# Substitutions in a minibinder against an amine oxidase domain-containing protein

The target, an amine oxidase domain-containing protein or one domain of it: MWERIDYKGFEIWVLPILAYGPPTPDTPYHYNGYVCRPGADLRHAGQRTQFYELGNVFDTEAKALDAAYHAGRDLVDKLIEKG

The starting minibinder, 94 residues long: SETLAEKKARKEIEKEYQEFVEKADKKTKEVAKEIDPEDKKKEKKLRISRAKFVIALINLFFDYYGEADAEKFKKASEEAFEELEAILEKIKNQ

In silico complex, binder last:
Amino acid sequence: MWERIDYKGFEIWVLPILAYGPPTPDTPYHYNGYVCRPGADLRHAGQRTQFYELGNVFDTEAKALDAAYHAGRDLVDKLIEKG
Amino acid sequence: SETLAEKKARKEIEKEYQEFVEKADKKTKEVAKEIDPEDKKKEKKLRISRAKFVIALINLFFDYYGEADAEKFKKASEEAFEELEAILEKIKNQ
């Protein structure tokens, strides 16, 4: 399920993704996320900026979402500094 | 001002998205059973390959959900899934 927060005038949308290894209750997670402006239409590629990290896994959905939110906030900060 | 046809197509895209995720999960698990469980490099390659497919599928979802184009979504997703299958097969045979 997608989750969203607002940060410095942007929206950060995050989705945990089950990582695969042996199928166990301990199956870890990745995340995927997008950053967009309020009122942006995510259906338009030019109105979203995607972020993800596949080198790491997270052992709970909550940890993956927390990592995604941190990454999303860092991306927003970089977008503001470059703009 | 979404039409009835657009609403139906978007519901189809939602359904197809979940079905493709399930297909990828099943295929990855099938291949994982055929590799050495101690081969952490192959397990990591399987995990990353599946994750890349899901990420690509999410982008296709957003690309075609707005246009309400279920046929293009399905065709593009089938092509991405075939690429995943080929990659998983190569990893299995390494």
């Amino acid at each position: 399920m997608w989750e969203r927060i607002d940060y410095k005038g942007f929206e950060i949308w995050v989705l945990p993704i089950l990582a695969y290894g042996p199928p166990t209750p301990d199956t870890p997670y990745h995340y995927n996320g997008y950053v967009c402006r309020p009122g942006a239409d995510l259906r338009h590629a030019g109105q979203r900026t995607q972020f993800y990290e596949l080198g790491n896994v997270f052992d709970t959905e909550a940890k993956a979402l927390d990592a995604a939110y941190h990454a999303g906030r860092d991306l927003v900060d970089k977008l503001i500094e470059k703009g | 001002s979404e039409t009835l046809a657009e609403k139906k197509a978007r519901k189809e895209i939602e359904k197809e998205y979940q079905e493709f995720v399930e297909k990828a999960d099943k295929k990855t698990k099938e291949v994982a059973k055929e590799i050495d469980p101690e081969d952490k490099k192959k397990e990591k390659k399987l995990r990353i390959s599946r994750a890349k497919f899901v990420i690509a599928l999410i982008n296709l979802f957003f690309d075609y959900y707005g246009e309400a184009d279920a046929e293009k979504f399905k065709k593009a997703s089938e092509e991405a899934f075939e690429e995943l299958e080929a990659i998983l097969e190569k990893i299995k045979n390494q």

The site spans target strands carrying I17, N32, Y34 and Q50, and loops carrying W2, Y20, R48, Y52 and L54. The binder's second helix makes most of the starting contacts, with R50 beside target Y20, I55 over the strands, and F62 against target W2, Y34 and L42.

All structures and binding outcomes here are computed rather than measured. Each variant is built on, and compared with, the best design so far.

## The strands and the patch around target W2

Problem. Up, down or flat: how does F62M affect predicted binding?

Solution. Up. Methionine keeps the phenylalanine's packing against target Y34 and L42 but gives up W2. A flexible nonpolar chain may fit this patch more comfortably than a rigid ring. F62M is carried forward.

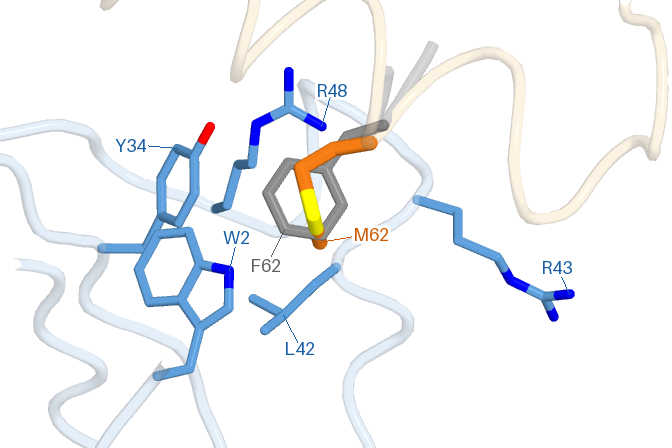
F62M is shown with the old side chain in gray, the new one in orange, and target W2, Y34, L42, R43 and R48 in blue. Here and below, any dashes link polar atoms that lie close in one sampled model; only those that persist from model to model count as bonds in the text.

Problem. Would skipping M62L mean missing a better binder?

Solution. Yes, it is predicted to bind better and is kept. Leucine stays on target Y34, regains W2 and trades L42 for R48. Its compact branch may suit the aromatic patch, though binder R10 also loses a potentially repulsive approach to target R43.

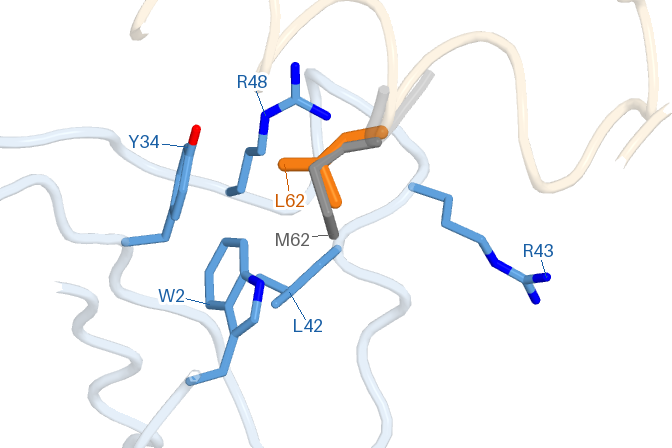
M62L is shown with target W2, Y34, L42 and R48.

Problem. Does I58Q leave binding unchanged?

Solution. No, predicted binding goes down. Isoleucine rests against target W2 and I17, whereas glutamine meets L15 and hydrogen-bonds to N32. The new bond apparently does not repay the lost nonpolar packing, so the binder retains I58.

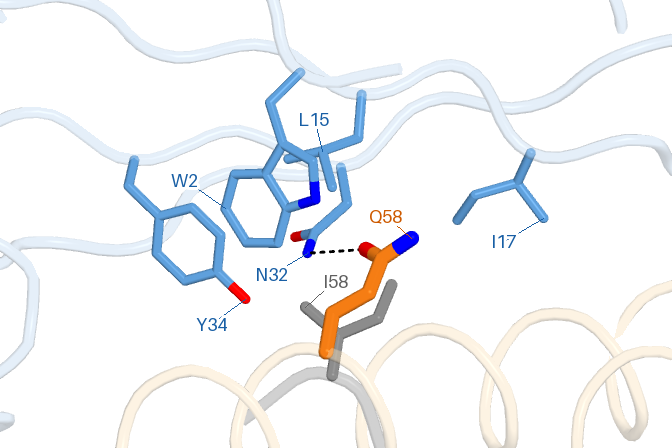
I58Q is shown with target W2, L15, I17 and N32.

## The target's Y20 loop and the region around its R48

Problem. Do D25N and R50F together make a weaker binder?

Solution. No, a stronger one is predicted, and both are carried forward. In the first helix, D25 simply lies against target G21, while N25 hydrogen-bonds to that residue's backbone and contacts target Y20. F50 gives up arginine's bond to the backbone of target L18 but covers A19 as well as Y20. Binder T28 and K29 also gain contacts with this loop. Closer packing around it plausibly explains the gain, which this variant cannot assign to either substitution.

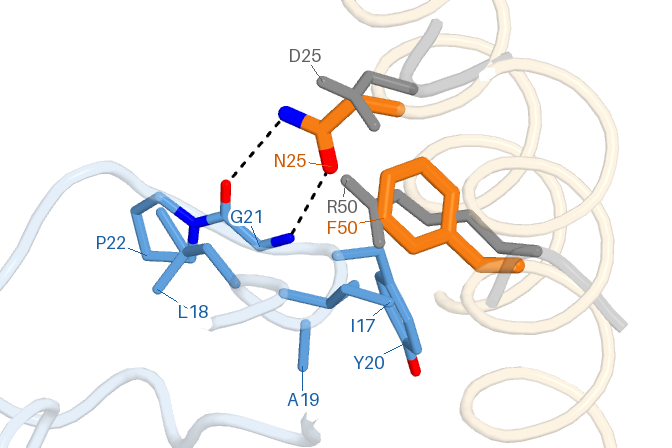
D25N and R50F are shown with target L18, A19, Y20 and G21.

Problem. What outcome would you anticipate from N25T with K52M?

Solution. A large predicted decline. Threonine loses the asparagine's hold on target Y20 and G21, while M52 adds target Y52 to the lysine's contact with L54. Binder I58 and L62 also lose some packing. Releasing the loop may outweigh the added contact, but the effects are not separated. Neither substitution is kept.

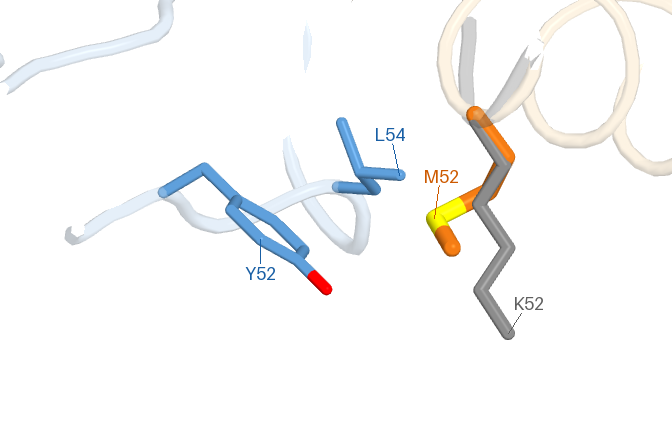
K52M is shown with target Y52 and L54.

Problem. Is the D63T variant predicted to bind more strongly?

Solution. No, it appears comparable, and D63 stays. Aspartate forms a salt bridge with target R48, whereas threonine only grazes target R43. The bridge may be worth little, as is common when water competes for both charges.

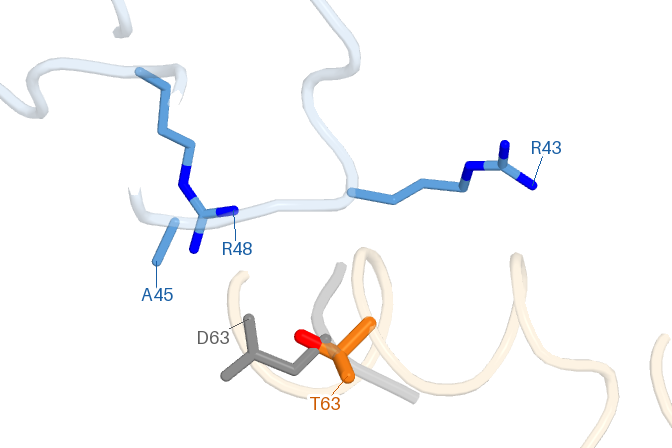
D63T is shown with target R43, A45 and R48.

Problem. Does K45Q with D63T send predicted binding up, send it down or leave it flat?

Solution. Flat. Neither lysine nor glutamine at binder position 45 has a lasting target contact, and T63 again exchanges the bridge to target R48 for a brush with R43. The best design so far is unchanged.

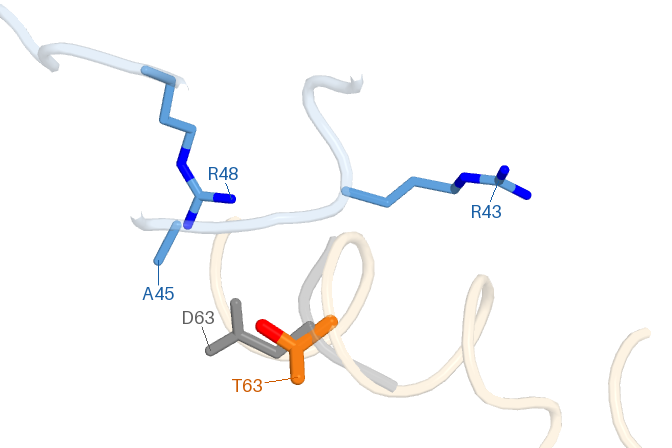
D63T is shown near target R43, A45 and R48.

Problem. Would leaving F50S off a panel mean missing a better binder?

Solution. No, predicted binding falls sharply. Phenylalanine covers target A19 and Y20, while the small, polar serine hardly reaches Y20. This single substitution suggests that the ring's broad packing surface matters, and F50 stays.

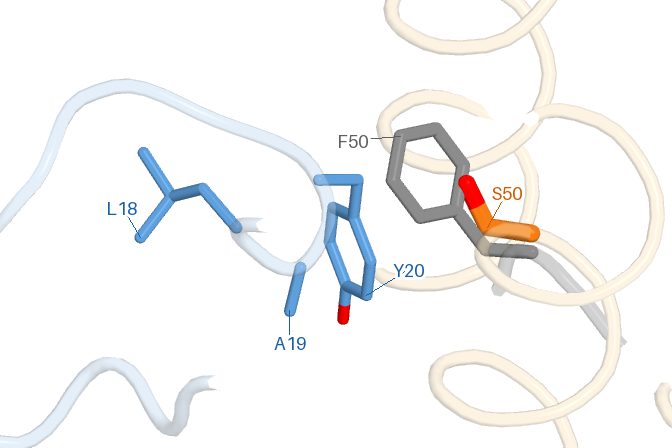
F50S is shown with target L18, A19 and Y20.

## Along the binder's two helices

Problem. Is binding unchanged by E67K?

Solution. Yes, the prediction is about the same. Neither side chain at this second-helix position steadily engages the target, which probably explains why reversing the charge matters so little. E67 remains.

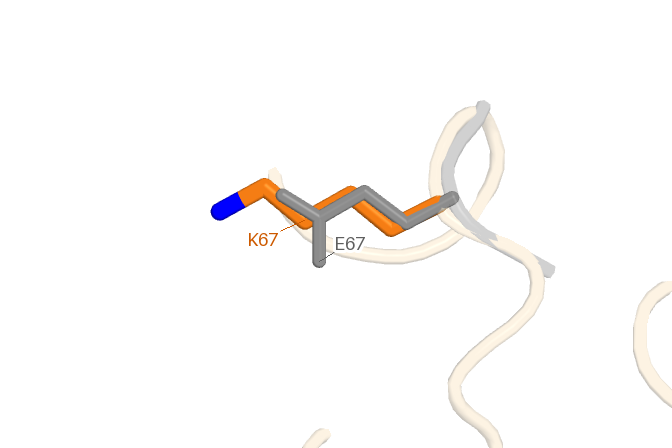
E67K is shown with no target residue near enough to draw.

Problem. Does T28M with I55H weaken the binder?

Solution. Yes, it is predicted to be far weaker, and both are discarded. Binder position 28 contacts target Y20 either way. I55 nestles among target I17, N32, Y52 and L54; histidine hydrogen-bonds to N32 and makes a backbone bond with Q50, but leaves I17 and L54. Binder I58 also loses target L15 and I17. A polar ring likely disrupts this nonpolar center, though T28M may contribute.

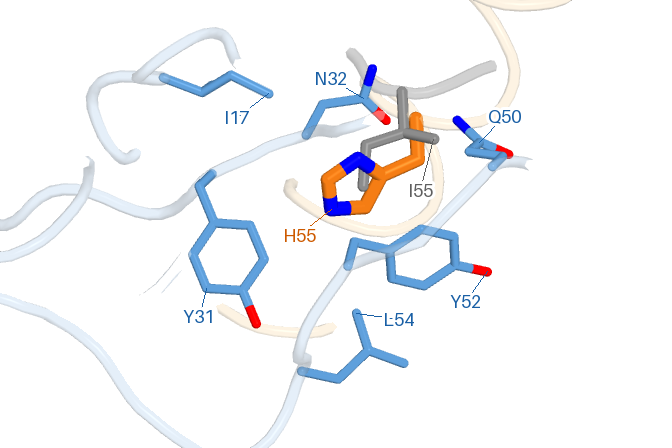
I55H is shown with target I17, N32, Q50, Y52 and L54.

Problem. If you try D63L, what should happen to binding?

Solution. Essentially no change is predicted. Leucine cannot form the salt bridge to target R48 and only skims R43. Binder N59 gains a hydrogen bond to target R48, perhaps compensating. D63L is not adopted.

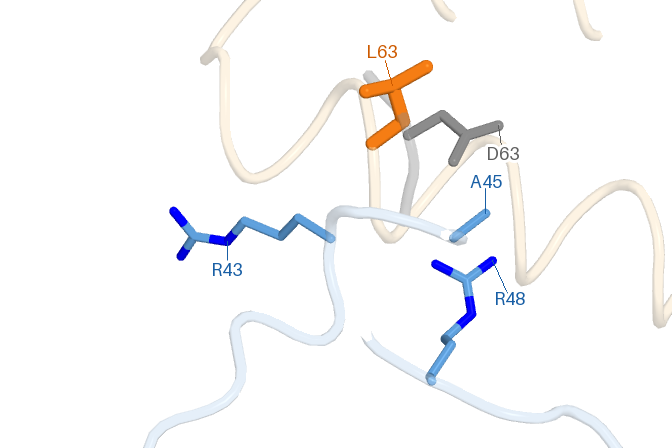
D63L is shown with target R43, A45 and R48.

Problem. Is the variant combining K29N, I48W and L62E predicted to bind more strongly?

Solution. No, it appears much weaker and is set aside. N29 keeps target Y20 but loses G21, and W48 adds target G55 to the existing L54 contact. E62 retains target Y34 while losing W2 and R48. A carboxylate in the aromatic patch is a plausible cost, although it is not tested alone.

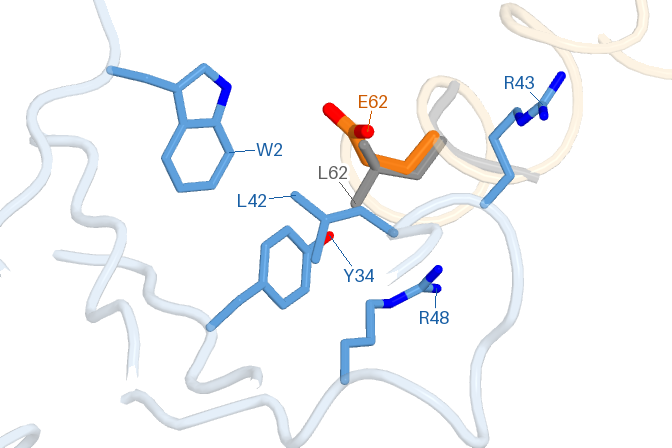
L62E is shown with target W2, Y34 and R48.

Problem. Up, down or flat: where does A32M with F50Y take predicted binding?

Solution. Far down, so neither is kept. M32 meets target Y20 as alanine does, and Y50 meets target A19 and Y20 as phenylalanine does, so these contacts do not explain the drop. Elsewhere, binder E43 and L46 lose target Y20, and binder R47 loses packing against target H30. Extra bulk from either substitution may unsettle its neighbors.

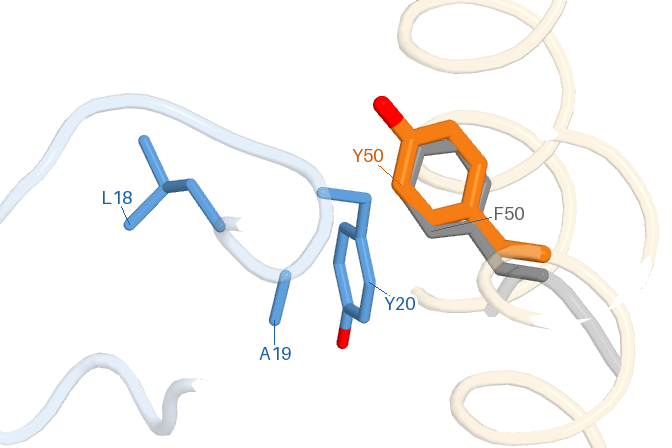
F50Y is shown with target L18, A19 and Y20.

Problem. Would passing over the combination of F50V, I55L and N59T forfeit a better binder?

Solution. No, computed binding declines steeply, and the variant is dropped. Valine loses the ring's contacts with target A19 and Y20, while leucine preserves the isoleucine's partners. T59 keeps the asparagine's hydrogen bond to target Y34 but not to Q50. The earlier F50S result makes the missing ring a likely contributor, without clearing the other substitutions.

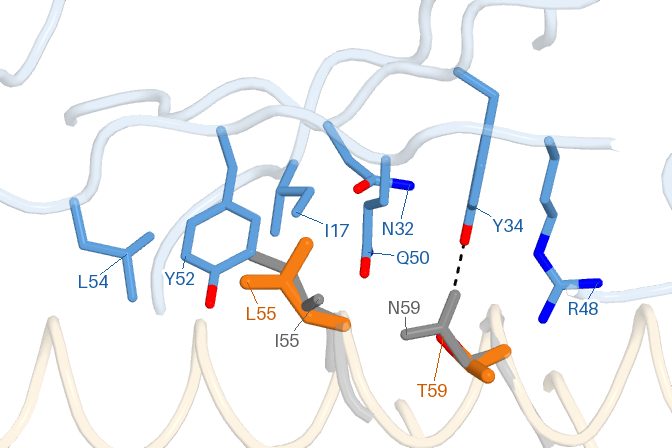
I55L and N59T are shown with target I17, N32, Y34, Q50, Y52 and L54.

Problem. Do K29G and K44Y leave binding as it is?

Solution. No, modelled binding goes down, and neither is retained. K29 lies against target Y20 and G21, whereas glycine scarcely meets Y20. Binder position 44 stays peripheral, with lysine grazing target G55 and tyrosine grazing L54 and G55. Glycine may cost both loop packing and helix stability.

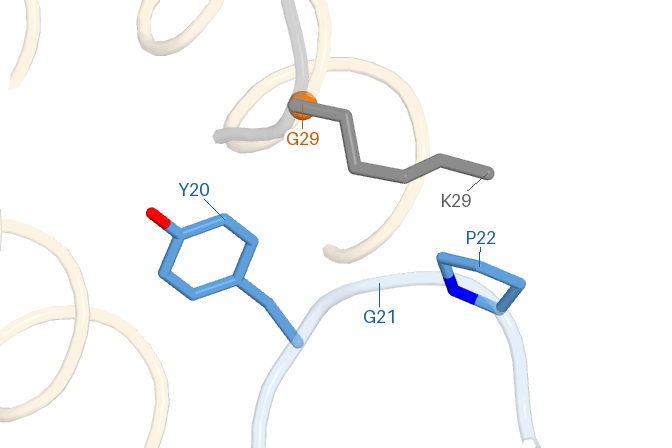
K29G is shown with target Y20, G21 and P22.

Problem. Does L62K with G66A make a weaker binder?

Solution. Yes, a much weaker one is predicted, so both are rejected. Lysine keeps the leucine's contacts with target W2 and Y34 but loses R48. Alanine presses against target R43, which glycine only brushes. A positive charge near these arginines may be unfavorable, or the added methyl may crowd the loop.

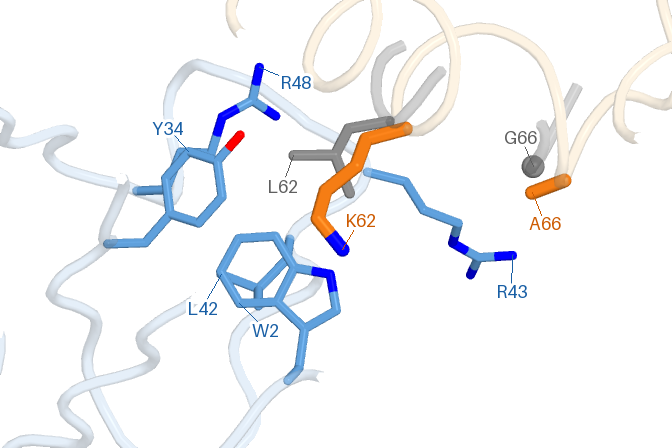
L62K and G66A are shown with target W2, Y34, R43 and R48.

Problem. What would you expect from K29I, N59D and D63T together?

Solution. A predicted improvement, and all are kept. I29 retains target G21 but loses Y20. D59 preserves the hydrogen bond to target Y34, exchanges the Q50 bond for packing, and gains a salt bridge and a backbone hydrogen bond with R48. T63 hydrogen-bonds to that arginine in place of the old bridge. Since D63T alone is neutral, moving the negative charge to position 59 is an attractive explanation, though neither N59D nor K29I is isolated.

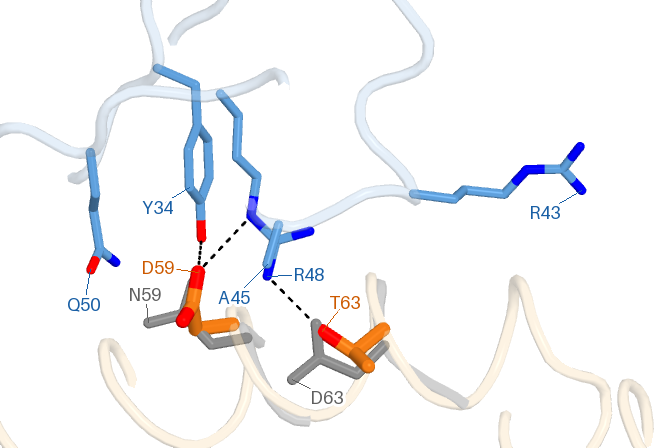
N59D and D63T are shown with target Y34, R48 and Q50.

## The whole interface

The best design overall carries D25N, K29I, R50F, N59D, F62L and D63T. It is predicted to bind far better than the start, with a confidently modelled interface.

Its sequence is: SETLAEKKARKEIEKEYQEFVEKANKKTIEVAKEIDPEDKKKEKKLRISFAKFVIALIDLFLTYYGEADAEKFKKASEEAFEELEAILEKIKNQ

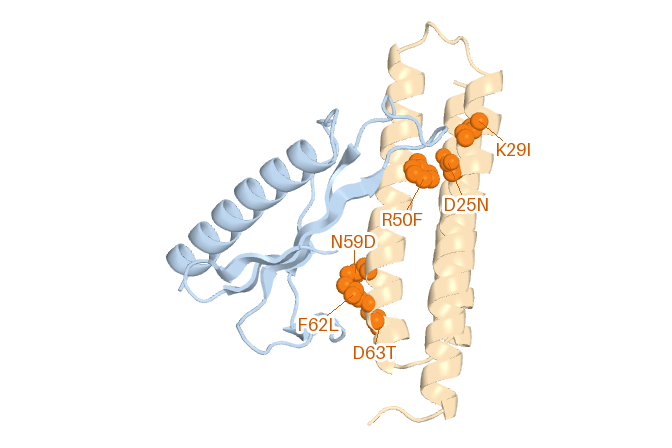
The final complex is shown with the target in pale blue, the binder in pale orange, and side chains that differ from the start as orange spheres.

At the target's Y20 loop, the predictions favor phenylalanine at binder position 50, accompanied by N25 bonding to the loop's backbone. Over the strands they favor nonpolar side chains, as in binder I55 and I58. Against target W2 and Y34, leucine at position 62 fares better than methionine, which fares better than phenylalanine. Near target R48, the favored arrangement is binder D59 with T63, seen only together with I29.

The predictions tolerate the changes tried at binder positions 45, 63 and 67. They argue against a small side chain at 50 or glutamine at 58. With less certainty, because the substitutions come in combinations, they also disfavor either charge at 62, histidine at 55, tyrosine at 50, threonine at 25 and glycine at 29.